Side-chain edits to a helical minibinder against UbiE

Covering a protein surface means stripping water from nonpolar and polar groups alike, so a binder must fit the former while offering new partners to the latter. Here the surface was a patch of strands and loops on the ubiquinone/menaquinone biosynthesis C-methylase UbiE from Bacillales, and the binder was a 75-residue minibinder with two helices. All structures and statements about binding come from computation, not experiment.

Target sequence: MTCIDLSGEMVRHCKEKGLNASVMDFYQLEFPDYSFDAVYALNCLLHVPKQELGQVLAEIRRVLKPNGLFYMGVYGGRDSEGIWENDVCEPKRFFSFYTDSAIQEAVKPYFKLDSYRIVPLQQDELHFQSLILIP

Starting binder: SEEFLGSFGNPARILKARIIMIKEEIKSMKEAIEVLQEHAEEGKPRIQAIIRSMERMIKILEDILEDLEEELEEQ

Each mutant was made from the best design so far and compared with it. Edits always refer to the binder.

The first mutant, M54F, changed a methionine in the second helix that rested on the target's Tyr40 and Tyr71. Predicted binding was weaker, and no reliable pose emerged. A rigid ring may fit poorly where a flexible chain had lain against the tyrosines.

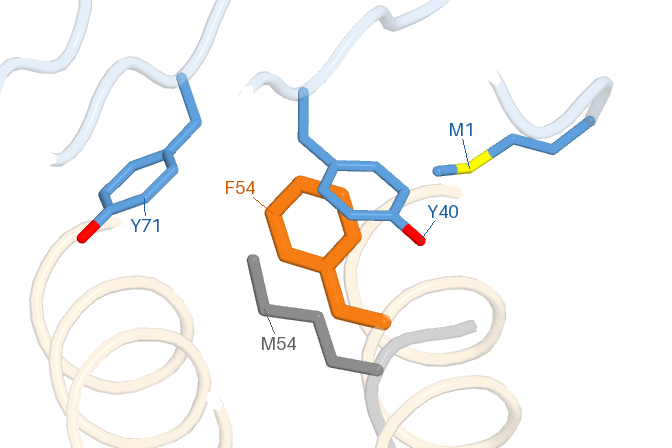
M54F near target Met1, Tyr40 and Tyr71, with the old side chain gray, the new one orange and target residues blue, as in all close-ups. The close-ups each come from a single predicted structure, whose polar contacts are dashed; a bond that most other predictions lack is treated as absent in the text.

R18Q/E24Q altered the first helix, where Arg18 formed a salt bridge with target Glu9 and Glu24 grazed target Tyr75. Computed binding was essentially unchanged. In a shifted pose, Gln18 hydrogen-bonded to target His13 and Gln24 brushed target Asn43, suggesting that the salt bridge was replaceable.

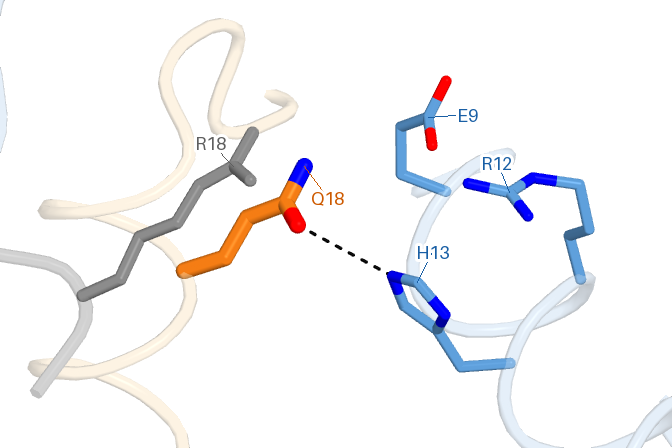
R18Q with target Glu9, Arg12 and His13.

E25H replaced a first-helix glutamate that hydrogen-bonded to target Asn43. Computed binding went down. The histidine lay against target Leu42 without that bond, and the binder shifted, separating its Ile47 from target Leu69. The carboxylate probably suited the asparagine's amide better.

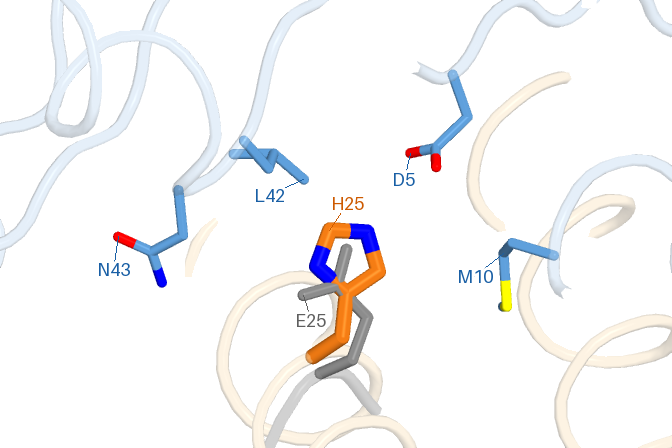
E25H with target Asp5, Met10, Leu42 and Asn43.

M29N shortened a first-helix side chain that touched target Leu42. Predicted binding stayed about level. Asparagine still reached Leu42, although binder Glu31 lost touch with target Val119, so this contact apparently did not require a long nonpolar chain.

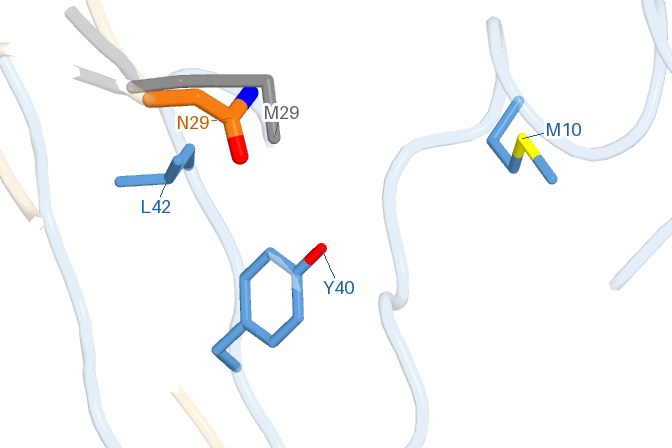
M29N with target Met10, Tyr40 and Leu42.

M54L returned to the methionine lying on target Tyr40 and Tyr71. The predicted stability of the complex hardly moved. Leucine kept only the Tyr40 contact, while salt bridges appeared elsewhere. Taken with M54F, this suggested that an aliphatic chain fits here more readily than a ring.

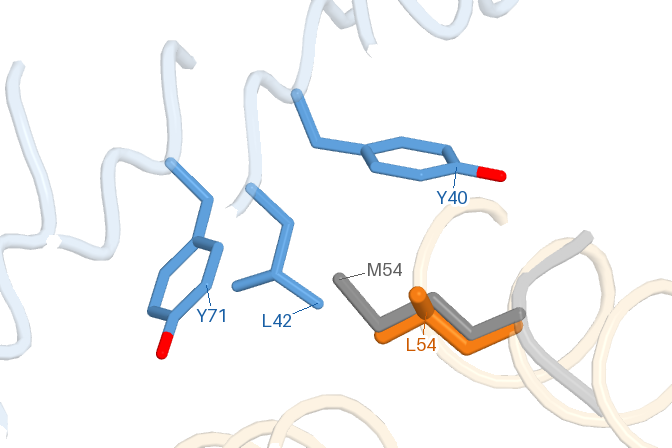
M54L with target Tyr40, Leu42 and Tyr71.

L36P changed a first-helix leucine nestled against target Tyr71 and Ile132. It was predicted to destabilize the complex, and the binder could not be placed with confidence. Proline lacks a backbone amide hydrogen, so it probably disturbed the helix as well as removing nonpolar contact.

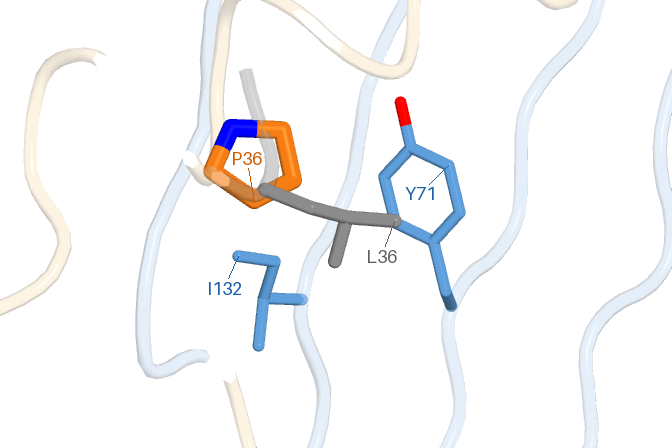
L36P with target Tyr71 and Ile132.

A49R/I60L edited the second helix, where Ala49 skimmed target Met1 and Ile60 leaned on target Lys17 and Leu19. Computed binding fell, with no dependable pose. The bulky arginine may have crowded the interface, but the two effects could not be separated.

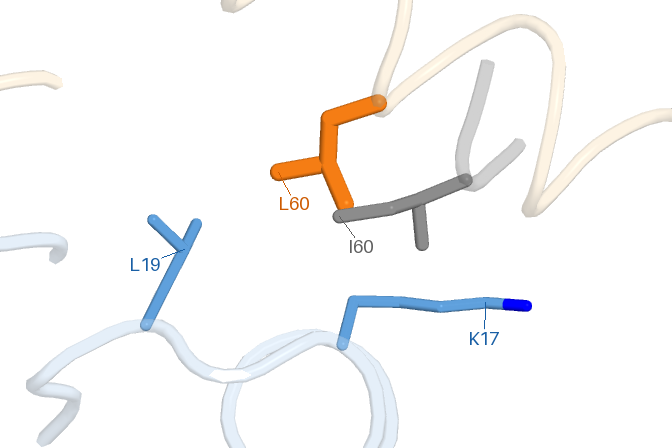
I60L with target Lys17 and Leu19.

E38L/H39Y lay late in the first helix. Glu38 formed a salt bridge with target Arg117, while His39 hydrogen-bonded to target Asp114 and also touched Ser115 and Ile132. Predicted binding weakened. Both new side chains lay against Arg117, and Tyr39 still met Ser115 and Ile132, but the original polar bonds were gone. The pose also shifted, loosening contacts with target Val119 and Phe128. These losses perhaps outweighed a new salt bridge from binder Glu42 to Arg117.

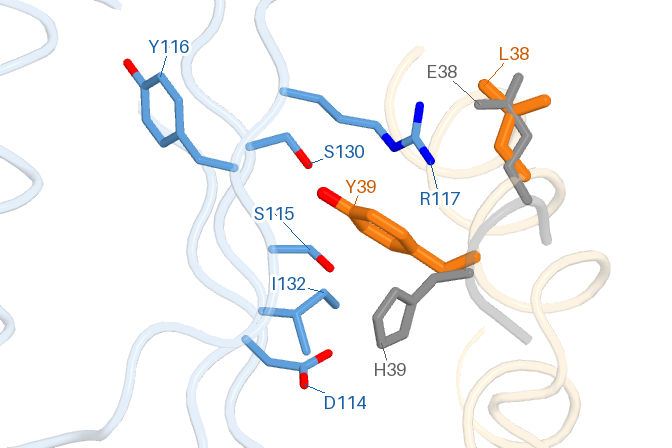
H39Y and E38L with target Asp114, Ser115, Arg117 and Ile132.

E2Y/I60Q changed Glu2, a loop residue with no lasting target contact, and Ile60, which rested on target Lys17 and Leu19. Computed binding dropped and the pose became uncertain, leaving no contacts to explain the result.

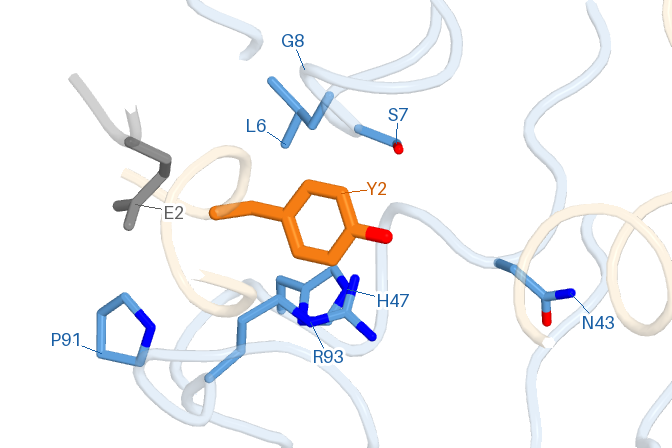
E2Y, laid onto the earlier design's pose, near target Ser7, Asn43, Pro91 and Arg93.

V35A/L61M involved first-helix Val35, which touched target Arg117 and Ser130, and second-helix Leu61, which touched target Met10. The pair was predicted to destabilize the complex and gave no trustworthy pose. Alanine may have left a gap over the target's strands, though neither edit was tested alone.

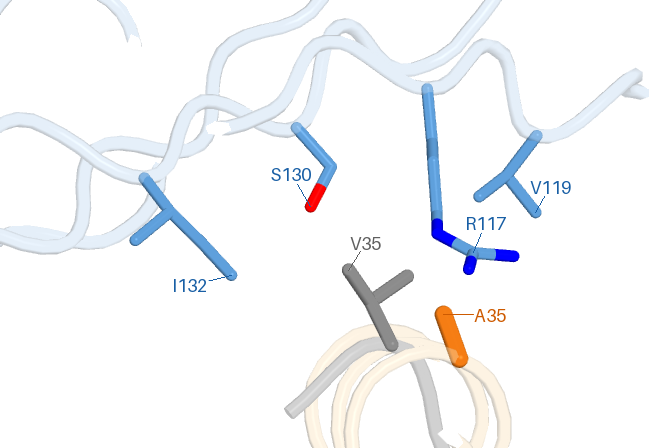
V35A with target Arg117, Val119, Ser130 and Ile132.

I22T/A32F changed two first-helix residues: Ile22, which had no regular target partner, and Ala32, which sat against target Tyr71. Predicted binding was much weaker, with no convincing pose. Where an alanine already reaches the target, a phenyl ring may have no room, although the threonine could also have contributed.

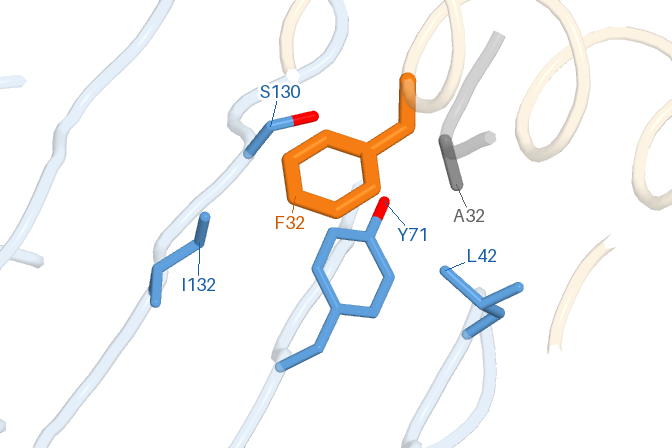
A32F with target Leu42, Tyr71, Ser130 and Ile132.

E2S/E24D replaced Glu2, still without a partner, and Glu24, which only grazed target Tyr75. Computed binding went up, and this became the best design so far. Ser2 made no lasting contact, whereas Asp24 lay against Tyr75 and hydrogen-bonded to it; binder Met21 lost contact with target Cys89. The shorter acid may have met the tyrosine better, but its share of the gain was not isolated.

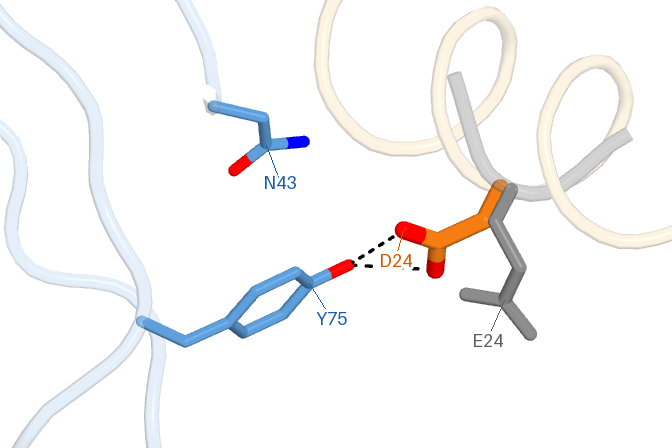
E24D with target Asn43 and Tyr75.

E31W changed a first-helix glutamate that rested on target Val119. It was predicted to stabilize the complex and was carried forward. Tryptophan kept that contact and also reached target Tyr75, Leu121 and Phe128. Its broad indole ring probably covered a nonpolar patch that a charged side chain had used poorly.

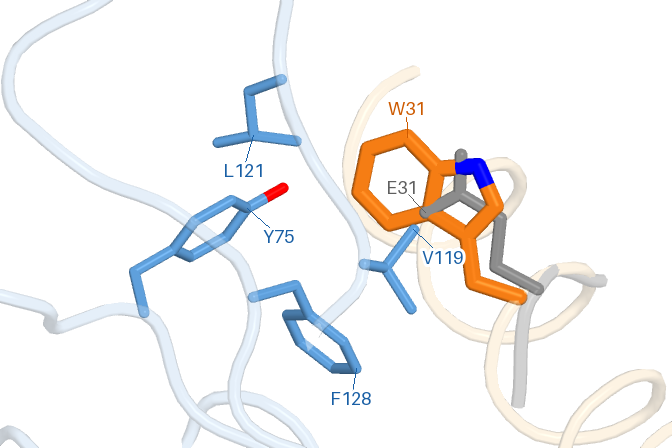
E31W with target Tyr75, Val119, Leu121 and Phe128.

D24A/V35F removed the aspartate bonded to target Tyr75 and enlarged the valine on target Arg117 and Ser130. Predicted binding was stronger, and both edits were kept. Ala24 only brushed Tyr75, but Phe35 spread across target Tyr71, Ser115, Tyr116, Arg117, Ser130, Leu131 and Ile132. Binder His39 moved its hydrogen bond from target Asp114 to Ser115. Fuller coverage of the strands was a plausible cause, consistent with the V35A mutant, though the edits were not separated. The bond to Tyr75 was evidently dispensable in this setting.

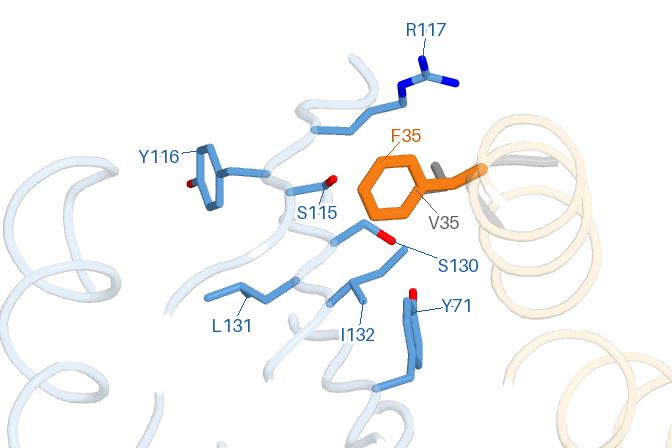
V35F with target Tyr71, Ser115, Tyr116, Arg117, Ser130, Leu131 and Ile132.

R18L/L61M changed two residues that by then had no steady contact with the target. Computed binding remained about the same, and the pair was not retained. Leu18 reached target Cys14 and Met61 reached target Val11, so added contacts in this region seemed to be worth little.

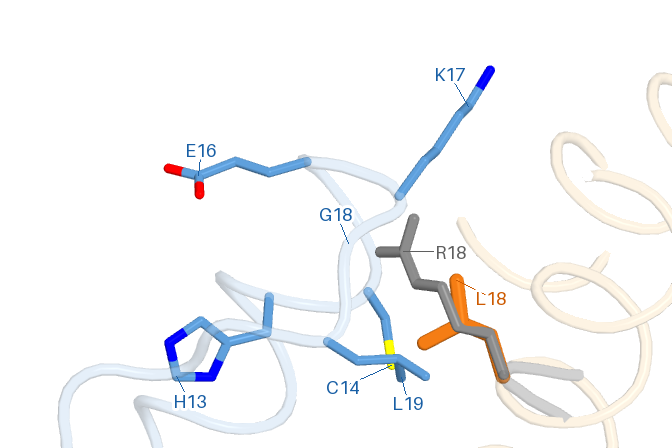
R18L with target His13, Cys14, Lys17 and Leu19.

A32E/I50M replaced the alanine against target Tyr71 and a second-helix isoleucine lying on target Ala38 and Tyr40. Computed binding fell sharply, and no reliable pose was found. Glutamate may have forced both bulk and charge into a tight space, though losing the isoleucine's shape could also have mattered.

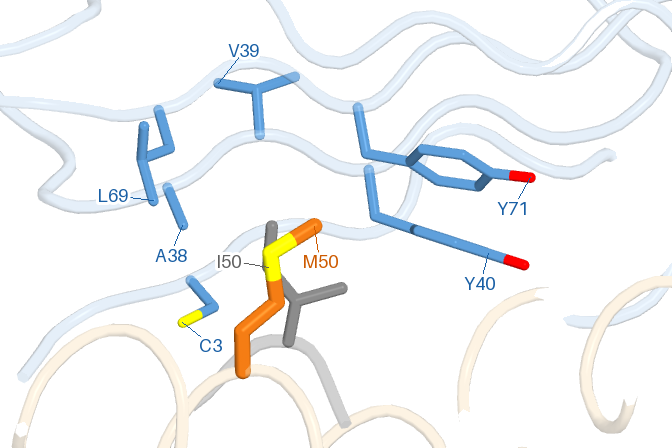
I50M with target Ala38, Tyr40, Leu69 and Tyr71.

E25D/A32K shortened the glutamate that touched target Leu42 and hydrogen-bonded to Asn43, and again replaced the alanine on target Tyr71. The pair was predicted to destabilize the complex severely, leaving the pose undefined. Aromatic, acidic and basic replacements of Ala32 had now all accompanied large predicted losses. That pointed to size as the problem, although each had come with a second edit.

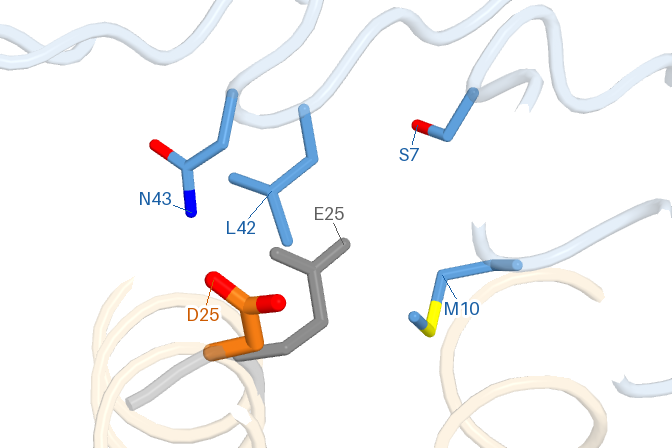
E25D, laid onto the earlier design's pose, with target Ser7, Met10, Leu42 and Asn43.

I60V trimmed a second-helix isoleucine that no longer touched the target consistently. Predicted binding was little changed, and the edit was not kept. Valine likewise found no steady partner, as expected of a position now outside the interface.

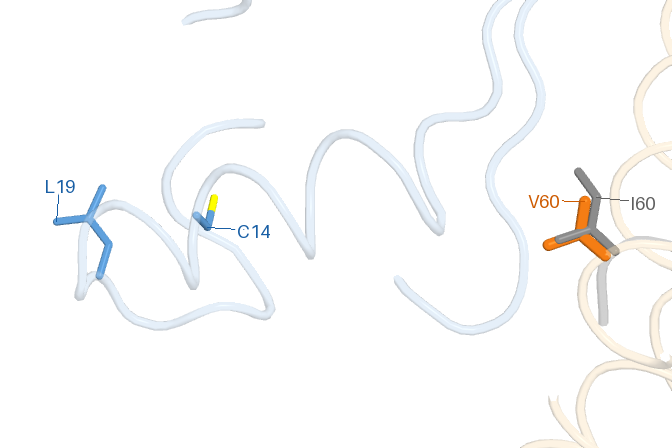
I60V with target Cys14 and Leu19.

The best design overall was the one produced by D24A/V35F, which differed from the start by E2S/E24A/E31W/V35F. Its predicted binding was far stronger than that of the starting binder, and its interface was modelled with confidence.

Final binder: SSEFLGSFGNPARILKARIIMIKAEIKSMKWAIEFLQEHAEEGKPRIQAIIRSMERMIKILEDILEDLEEELEEQ

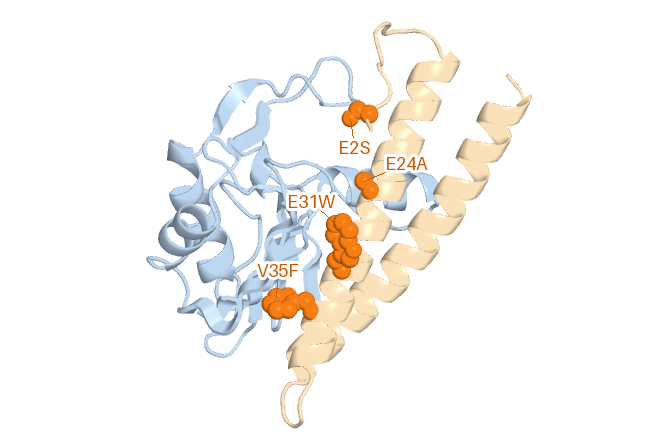
The final complex, with the target pale blue, the binder pale orange and side chains that differ from the start as orange spheres.

The predictions favored a first helix that laid large aromatic side chains on the target's strands: tryptophan at binder position 31 against target Tyr75, Val119, Leu121 and Phe128 and, less directly shown, phenylalanine at 35 between target Tyr71 and Arg117. Beside these they favored a small alanine at 32 and a leucine at 36, both against target Tyr71. The second helix contributed aliphatic contact near target Tyr40 through Ile50 and either methionine or leucine at 54.

Polar partners completed the favored interface, with binder Glu25 bonded to target Asn43, Glu38 to Arg117 and His39 to Ser115. Binder Ser28, Arg46 and Ser53 also bonded to target Asn43, Asp37 and Tyr40, respectively, but were never varied. Binder positions 18, 24 and 29 appeared tolerant. The predictions argued against bulk at 32, proline at 36, phenylalanine at 54, histidine at 25, and giving up the polar pair at 38 and 39.